Side-chain changes in a minibinder against a Bacillales abortive phage infection protein

The target is an abortive phage infection protein from Bacillales.

Target sequence: MNKEEAYELLEQLKNGQVDEVIVSKDDFDLFRSVLTEREDFKHFRGIAGHYGKTVYQYLDEPRS

Starting binder sequence: SPELKAVLAELKAAGATKEQLLEASTAFQLAAFAKEKGDKDTVKDSTVQIFRLGKKVVPKAKARELLERVLKALGLEKYAPAINHQ

Predicted complex (target, then binder):
């Protein structure tokens, strides 16, 4: 995964094109770096998923 | 981190599946990254997830002890109260 692909996945979450994005262990650092640079980063929730993956969702209400 | 590996080894010895160990390890990593970025909600969510995973494998008191060791190893001791309702 590159930064452009990570950005597009985050946009797809925000606009509701997908309900979840599953990020592999190898893409963890890159995806988090792109996510945390966003102004709306507090809208994204990440939780540990299966097989070392992380699952991301977009929340209508931002978190702290 | 030798402390985090020790926690995973204790969970394995208590019967944790490979999937449970991978999920715990991922939650440790997510908490560590979230701390460095000031993402308090992710730290809190990861803390709760680690505790809930522990309770699936060991008694609640032991799960609390393991969580406290994880939080100490990550410099997140102040998040221990996040499990008060769990």
């Amino acid at each position: 995964m590159n930064k452009e692909e990570a950005y597009e996945l985050l946009e797809q979450l925000k606009n509701g094109q997908v309900d979840e994005v599953i990020v592999s262990k190898d893409d963890f650092d890159l995806f988090r770096s792109v996510l945390t640079e966003r102004e709306d980063f507090k809208h994204f929730r990440g939780i540990a998923g299966h097989y070392g993956k992380t699952v991301y969702q977009y929340l209508d209400e931002p978190r702290s | 981190s030798p402390e985090l590996k020790a926690v995973l080894a204790e969970l394995k010895a208590a019967g944790a599946t490979k999937e449970q160990l991978l999920e715990a390890s991922t939650a440790f990593q997510l908490a560590a990254f979230a701390k460095e970025k000031g993402d308090k909600d992710t730290v809190k969510d990861s803390t709760v997830q680690i505790f809930r995973l522990g309770k699936k494998v060991v008694p609640k008191a032991k799960a609390r002890e393991l969580l406290e060791r994880v939080l100490k190893a990550l410099g997140l001791e102040k998040y221990a109260p996040a499990i008060n309702h769990q």

None of these binders has been made or tested, so every structure and binding effect is a computed prediction.

Design 1. With the starting binder as the baseline, what does G54F in its third helix do?

Prediction: The change is expected to hurt. Binder G54 has no stable contact with the target, and with F54 the binder cannot be placed reliably. Contacts do not explain the result, though a bulky ring replacing glycine may disturb the binder's own packing.

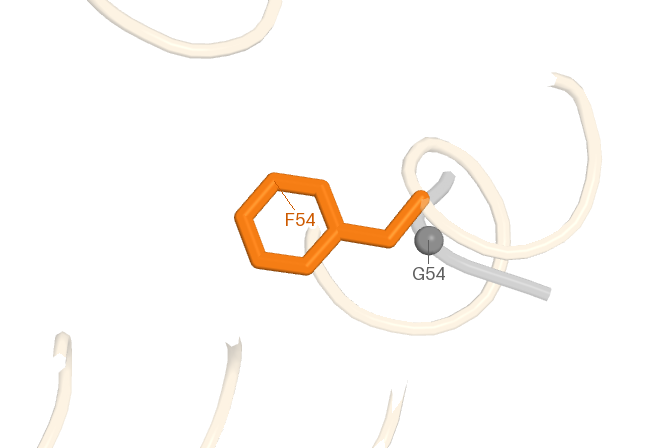
G54F is shown with the old side chain gray and the new one orange; target residues, blue in other close-ups, are too distant to appear. Throughout, dashed lines are the polar contacts of just the one model drawn; the discussion ignores those that don't recur across predictions.

Design 2. How does F33W, in the binder's second helix, compare with the baseline?

Prediction: It is a poorer predicted binder. Binder F33 rests against target F28 and R32, whereas W33 leaves the binding arrangement uncertain. The site may have room for a phenyl ring but not for the larger indole.

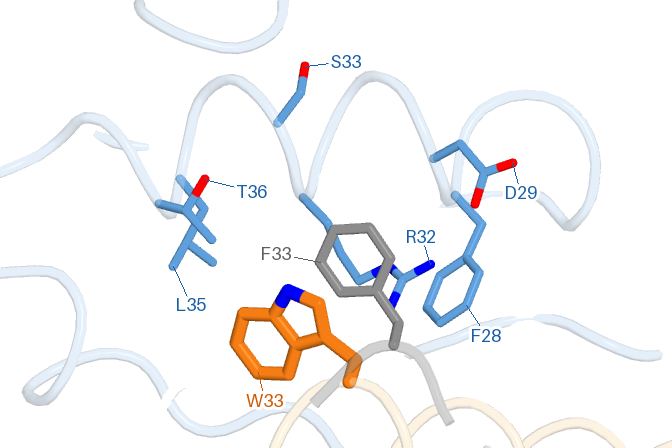
F33W is shown with target F28, D29, R32, S33, L35 and T36.

Design 3. What follows from E23Q, which removes a charge from the second helix?

Prediction: Binding is expected to stay about the same. Binder E23 only grazes target A48 and G49. Q23 lies against both and hydrogen-bonds to the A48 backbone, as its amide can donate a hydrogen bond. The closer contact brings no clear benefit, and the baseline stays.

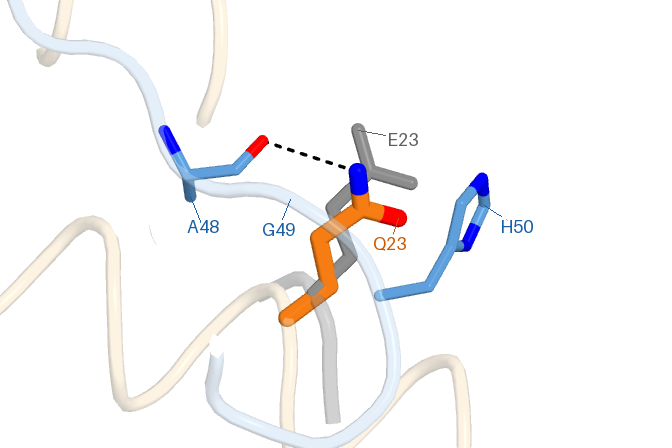
E23Q is shown beside target A48, G49 and H50.

Design 4. What happens when E19D shortens an acidic side chain in the second helix?

Prediction: This design is predicted to bind far better. Like E19, binder D19 touches target H50 and hydrogen-bonds to it and to the Y51 backbone, but it also packs against Y51. Elsewhere, binder K37 meets target F41, while binder D39 gains a salt bridge and T42 a hydrogen bond to target R63. The shorter side chain may let the whole binder sit closer. E19D enters the baseline.

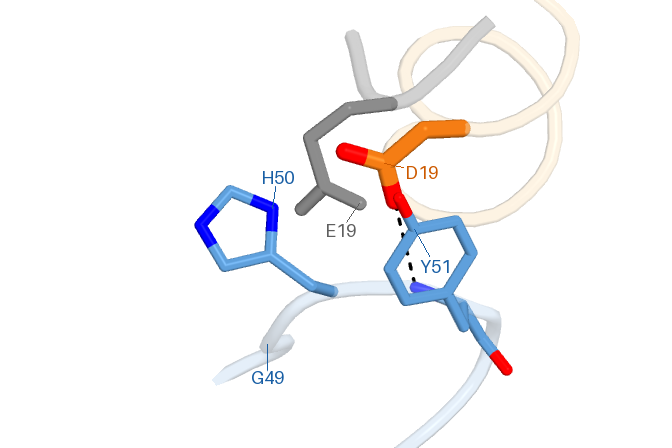
E19D is shown with target G49, H50 and Y51.

Design 5. How does the binder respond to D45L in its third helix?

Prediction: It becomes a much poorer predicted binder. Binder D45 forms salt bridges with target R45 and R63. L45 touches target R45 and I47 but cannot pair with a charge, and binder D41 loses contacts with target R63 and S64. These arginines seem to need an acidic partner more than a hydrophobic one.

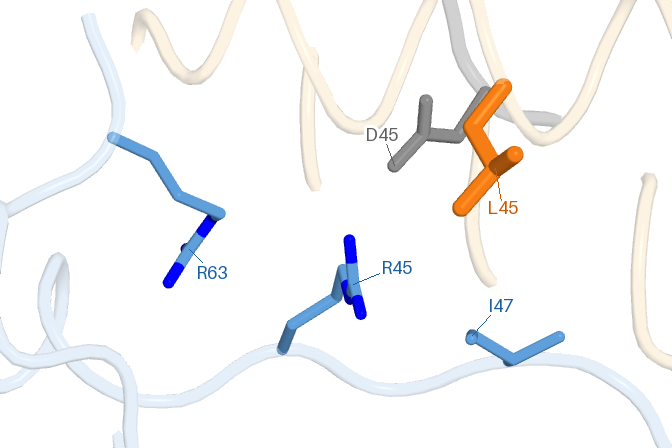
D45L is shown among target R45, I47 and R63.

Design 6. What is the effect of D39G, in the loop between the binder's second and third helices?

Prediction: It is expected to hurt greatly. In the baseline, binder D39 lies against target R63 and forms a salt bridge with it. With G39, no reliable complex emerges. Glycine removes the charge and may also make the loop too flexible.

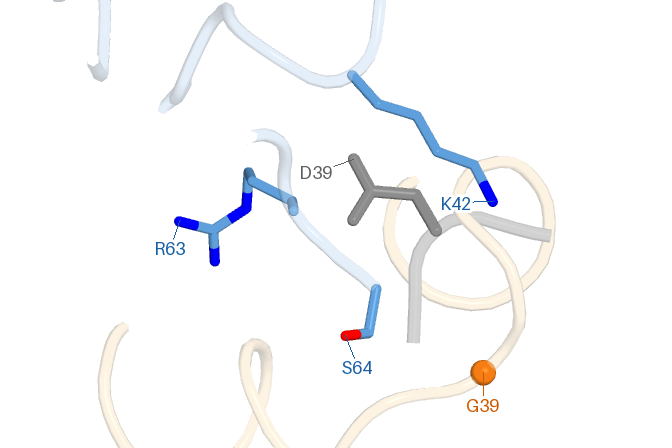
D39G, overlaid on the baseline's pose, is shown with target K42, R63 and S64.

Design 7. What about D39H at the same loop position?

Prediction: The design is predicted to bind far worse. Binder H39 touches target F41 and K42 instead of pairing with R63. The backbone hydrogen bond from binder G38 to target K42 disappears, as does the contact of binder Q49 with target I47. Taken with D39G, this suggests that aspartate suits the loop through its charge, its shape or both.

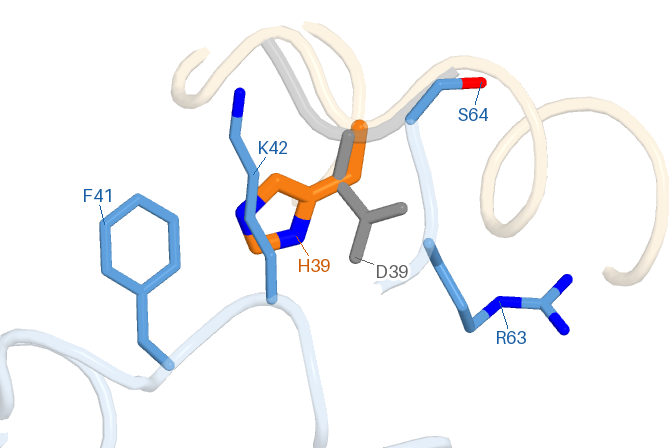
D39H is shown with target F41, K42, R63 and S64.

Design 8. How does D19S+E23Q, with both changes in the second helix, fare?

Prediction: Predicted binding is essentially unchanged. Binder S19 keeps the packing and backbone hydrogen bond at target Y51 but gives up H50. Binder Q23 adds an A48 backbone hydrogen bond and a G49 contact to the packing that E23 has on target A48. The changes may each be neutral or may offset one another, and the baseline stays.

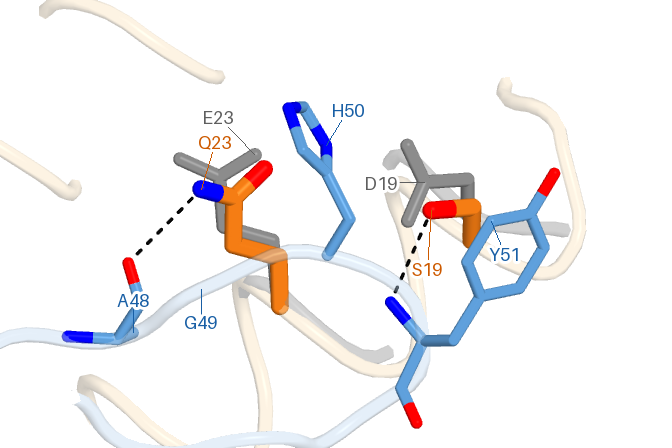
D19S+E23Q is shown along target A48, G49, H50 and Y51.

Design 9. What does E23Q+K37D do, given that it reverses a charge at the end of the second helix?

Prediction: The pair gives a far better predicted binder. Binder Q23 again contacts target A48 and G49 and bonds to the A48 backbone. Binder K37 touches target T36 and F41, whereas D37 keeps T36 and forms a salt bridge with R32. Binder E36 also pairs with target R32, although binder D39 loses its bridge to target R63. Since E23Q alone is neutral in design 3, the new acid near R32 is the likelier cause, but K37D is not tried alone. Both changes join E19D in the baseline.

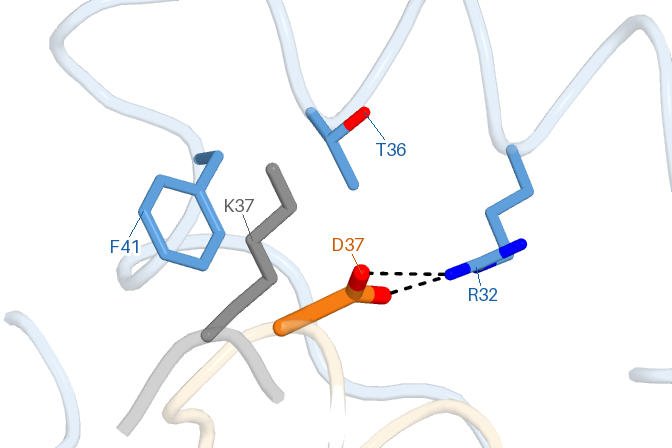
K37D is shown with target R32, T36 and F41.

Design 10. What comes of placing adjacent aromatic rings in the second helix with L22Y+Q23Y?

Prediction: The changes are expected to hurt badly. Binder Y22 touches target Y51, as L22 does. Binder Y23 stays against target A48 and G49 but lacks glutamine's hydrogen bond to the A48 backbone. That loss or the added bulk could be responsible, and the two changes cannot be judged separately.

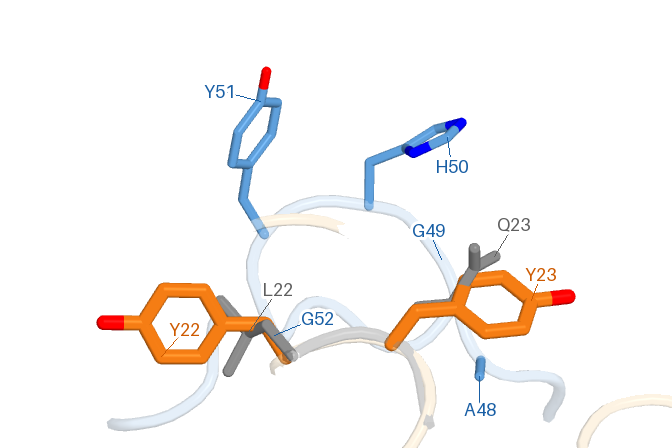
L22Y+Q23Y is shown with target A48, G49, H50, Y51 and G52.

Design 11. Where does A27G+F33I, also in the second helix, stand against the baseline?

Prediction: It is predicted to bind worse. Binder position 27 only brushes target A48 either way, and I33 retains the contacts of F33 with target F28 and R32. Binder D39 replaces E36 as a partner of target R32, and binder D41 gains a hydrogen bond to target S64. However, binder G38 and K40 lose backbone hydrogen bonds to target K42 and S64, respectively. Glycine may weaken the helix, or isoleucine may fit less well than a flat ring.

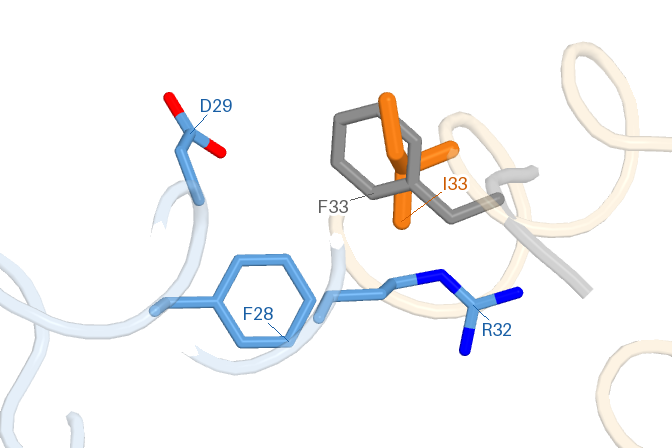
F33I is shown beside target F28, D29 and R32.

Design 12. What happens when D37L makes the end of the second helix more hydrophobic?

Prediction: The result is a poorer predicted binder. Binder L37 keeps the contact with target T36 and adds F41, but the salt bridges from binder D37 and E36 to target R32 both vanish. This supports the idea that charge pairing is worth more here than extra nonpolar contact.

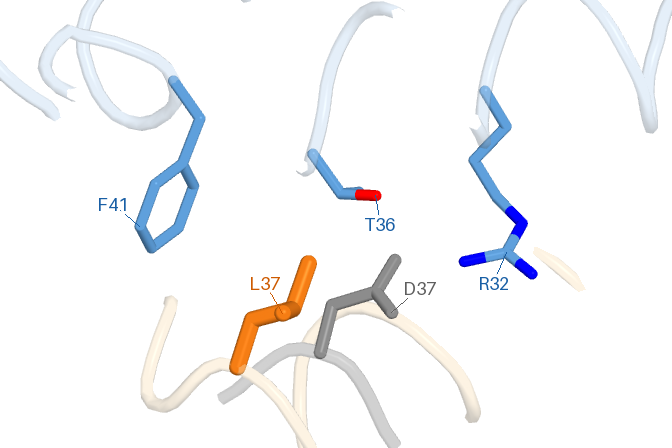
D37L is shown with target R32, T36 and F41.

Design 13. How does T42Y in the third helix affect binding?

Prediction: The design is predicted to bind much worse. Binder T42 now only skims target G46 and R63, while Y42 presses against both and hydrogen-bonds to the G46 backbone. Binder D39 regains its bridge to target R63. Meanwhile, binder E36 loses its bridge to target R32, and binder G38 and D41 lose backbone hydrogen bonds to target K42 and R63, respectively. The large ring may gain its contacts by displacing its neighbours.

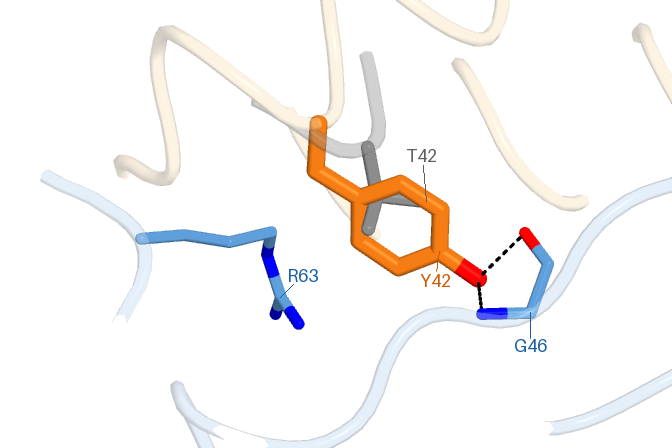
T42Y is shown next to target G46 and R63.

Design 14. What is the outcome of Q23N+P81S, in the second and fifth helices?

Prediction: The pair is expected to hurt. Binder N23 hardly reaches target A48, G49 and H50, and it lacks the hydrogen bond of Q23 to the A48 backbone. Binder position 81 makes no lasting target contact as either residue. The shorter amide is a plausible cause, though an effect of P81S on the fold cannot be excluded.

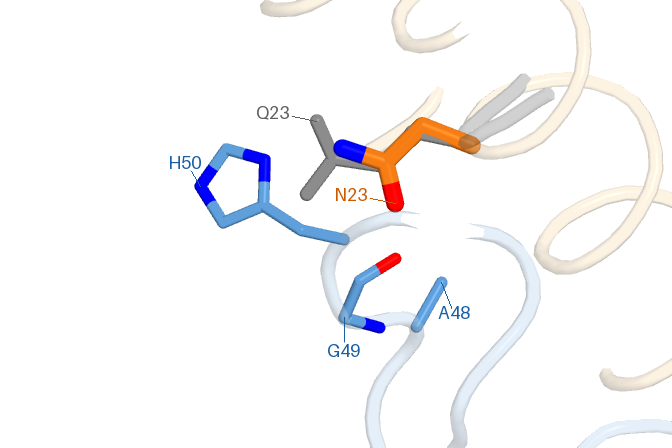
Q23N is shown with target A48, G49 and H50.

Design 15. What does D19Y+D39T do by replacing acids in the second helix and the following loop?

Prediction: It yields a far poorer predicted binder. In the baseline, binder D19 hydrogen-bonds to target H50 and the Y51 backbone, while binder D39 only brushes target F41, F44 and S64. The variant has no dependable placement, so its contacts are unknown. Tyrosine may be too large at position 19, but the earlier replacements of D39 make threonine suspect too.

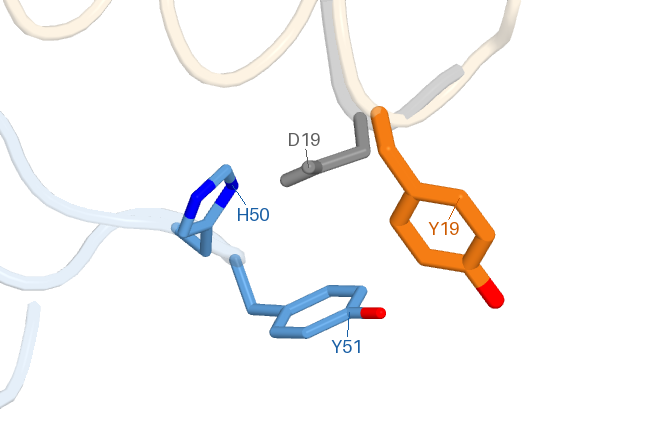
D19Y, overlaid on the baseline's pose, is shown with target H50 and Y51.

Design 16. How does Q29K, which adds a positive charge midway along the second helix, compare?

Prediction: The change is expected to help. Binder Q29 has no persistent target contact in the baseline, whereas K29 lies against target F28. Binder Q23 also gains a hydrogen bond to the target G49 backbone. Lysine's long hydrocarbon stem and positive tip may both suit the aromatic ring. Q29K is carried into the baseline.

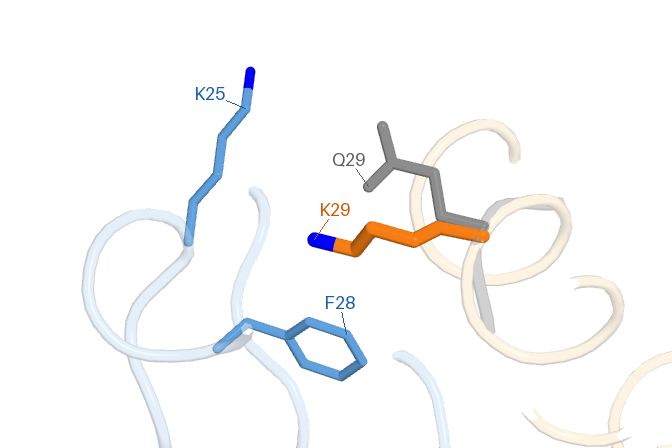
Q29K is shown near target K25 and F28.

Design 17. What if K29E puts the opposite charge at that position?

Prediction: This design is predicted to bind worse. Binder E29 does not keep lysine's contact with target F28. Binder Q23 loses its bond to the target G49 backbone, and binder Q49 parts from target I47. With glutamine also ranking below lysine, reaching F28 seems useful, though length and charge cannot be told apart.

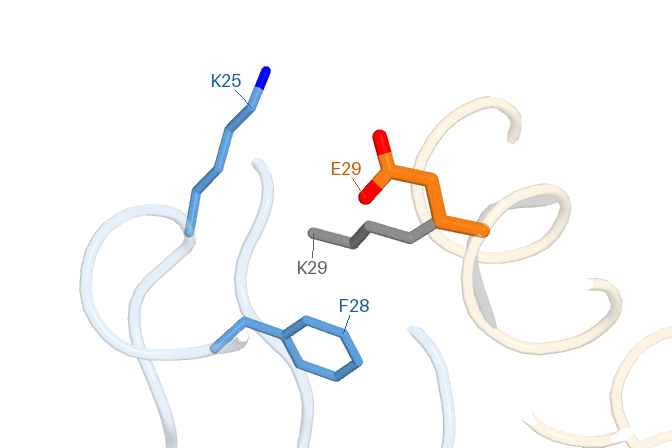
K29E is shown near target K25 and F28.

Design 18. What results when L22G+T26F redistributes bulk along the second helix?

Prediction: The changes are expected to hurt severely. Binder L22 and T26 rest on target Y51 and A48, respectively, and the variant cannot be positioned with any certainty. Glycine may cost packing and helix stability, and phenylalanine may crowd the target strand, but neither effect is isolated.

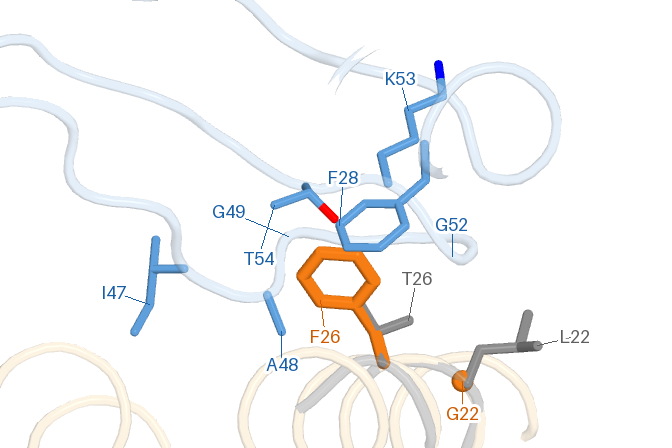
L22G+T26F, overlaid on the baseline's pose, is shown with target F28, I47, A48, G49, G52, K53 and T54.

Design 19. How does F33W+D41A, spanning the second and third helices, turn out?

Prediction: It is a much poorer predicted binder. In the baseline, binder F33 sits against target F28 and R32, and binder D41 packs and hydrogen-bonds with target R63 and S64. The variant gives no trustworthy complex. F33W is already unfavorable alone in design 2, and alanine cannot make aspartate's side-chain bond to the S64 backbone, so both may contribute.

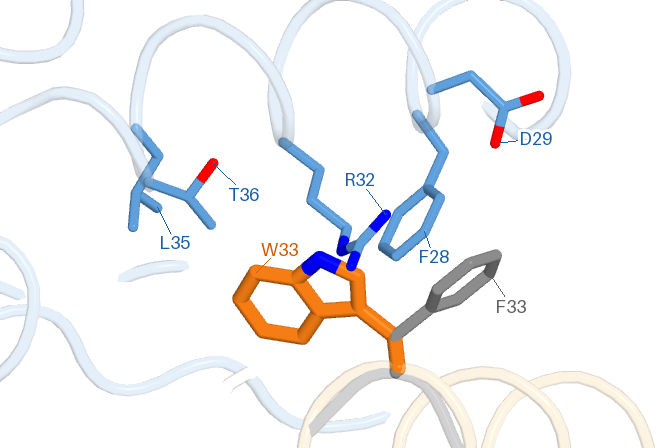
F33W, overlaid on the baseline's pose, is shown with target F28, D29, R32, L35 and T36.

The best of the series is design 16, which carries E19D+E23Q+Q29K+K37D. It is predicted to bind far better than the starting binder, and its interface is modelled with confidence.

Final sequence: SPELKAVLAELKAAGATKDQLLQASTAFKLAAFAKEDGDKDTVKDSTVQIFRLGKKVVPKAKARELLERVLKALGLEKYAPAINHQ

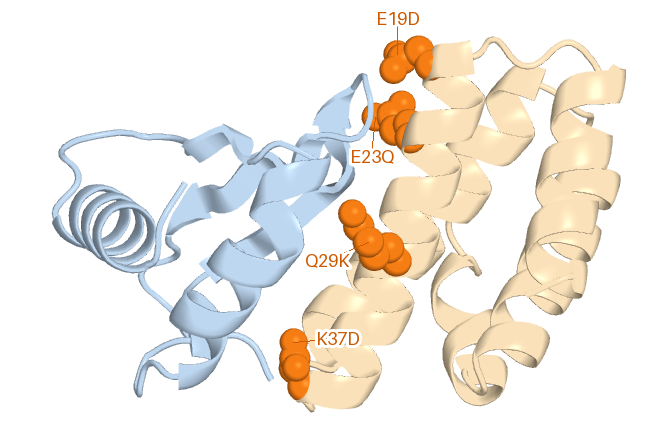
The whole final complex shows the target in pale blue, the binder in pale orange and the side chains that differ from the start as orange spheres.

For this target, the predictions favor acids facing its arginines. Binder E36 and D37 pair with target R32, and binder D45 pairs with target R45 and R63. Between them, binder G38, K40 and D41 hold target K42, R63 and S64, largely through backbone hydrogen bonds. Aspartate is also preferred at binder position 39, although its salt bridge does not persist in the final design.

Along target residues 47 to 51, the predictions favor modestly sized side chains, several of which bond to the backbone. These include a short polar residue at binder position 19, best supported as aspartate, and glutamines at 23 and 49, with L22 and T26 supplying packing. Target F28 is covered by binder K29, L30 and F33, where lysine is the preferred residue tried at 29 and phenylalanine at 33.

The predictions argue against replacing the acids at binder positions 37 and 45 with leucine, against glutamate at 29, and against larger aromatic residues at 33, 42 and 54. Aromatics at 19, 22, 23 and 26 and glycines within the second helix also look unfavorable, though that evidence comes only from paired changes.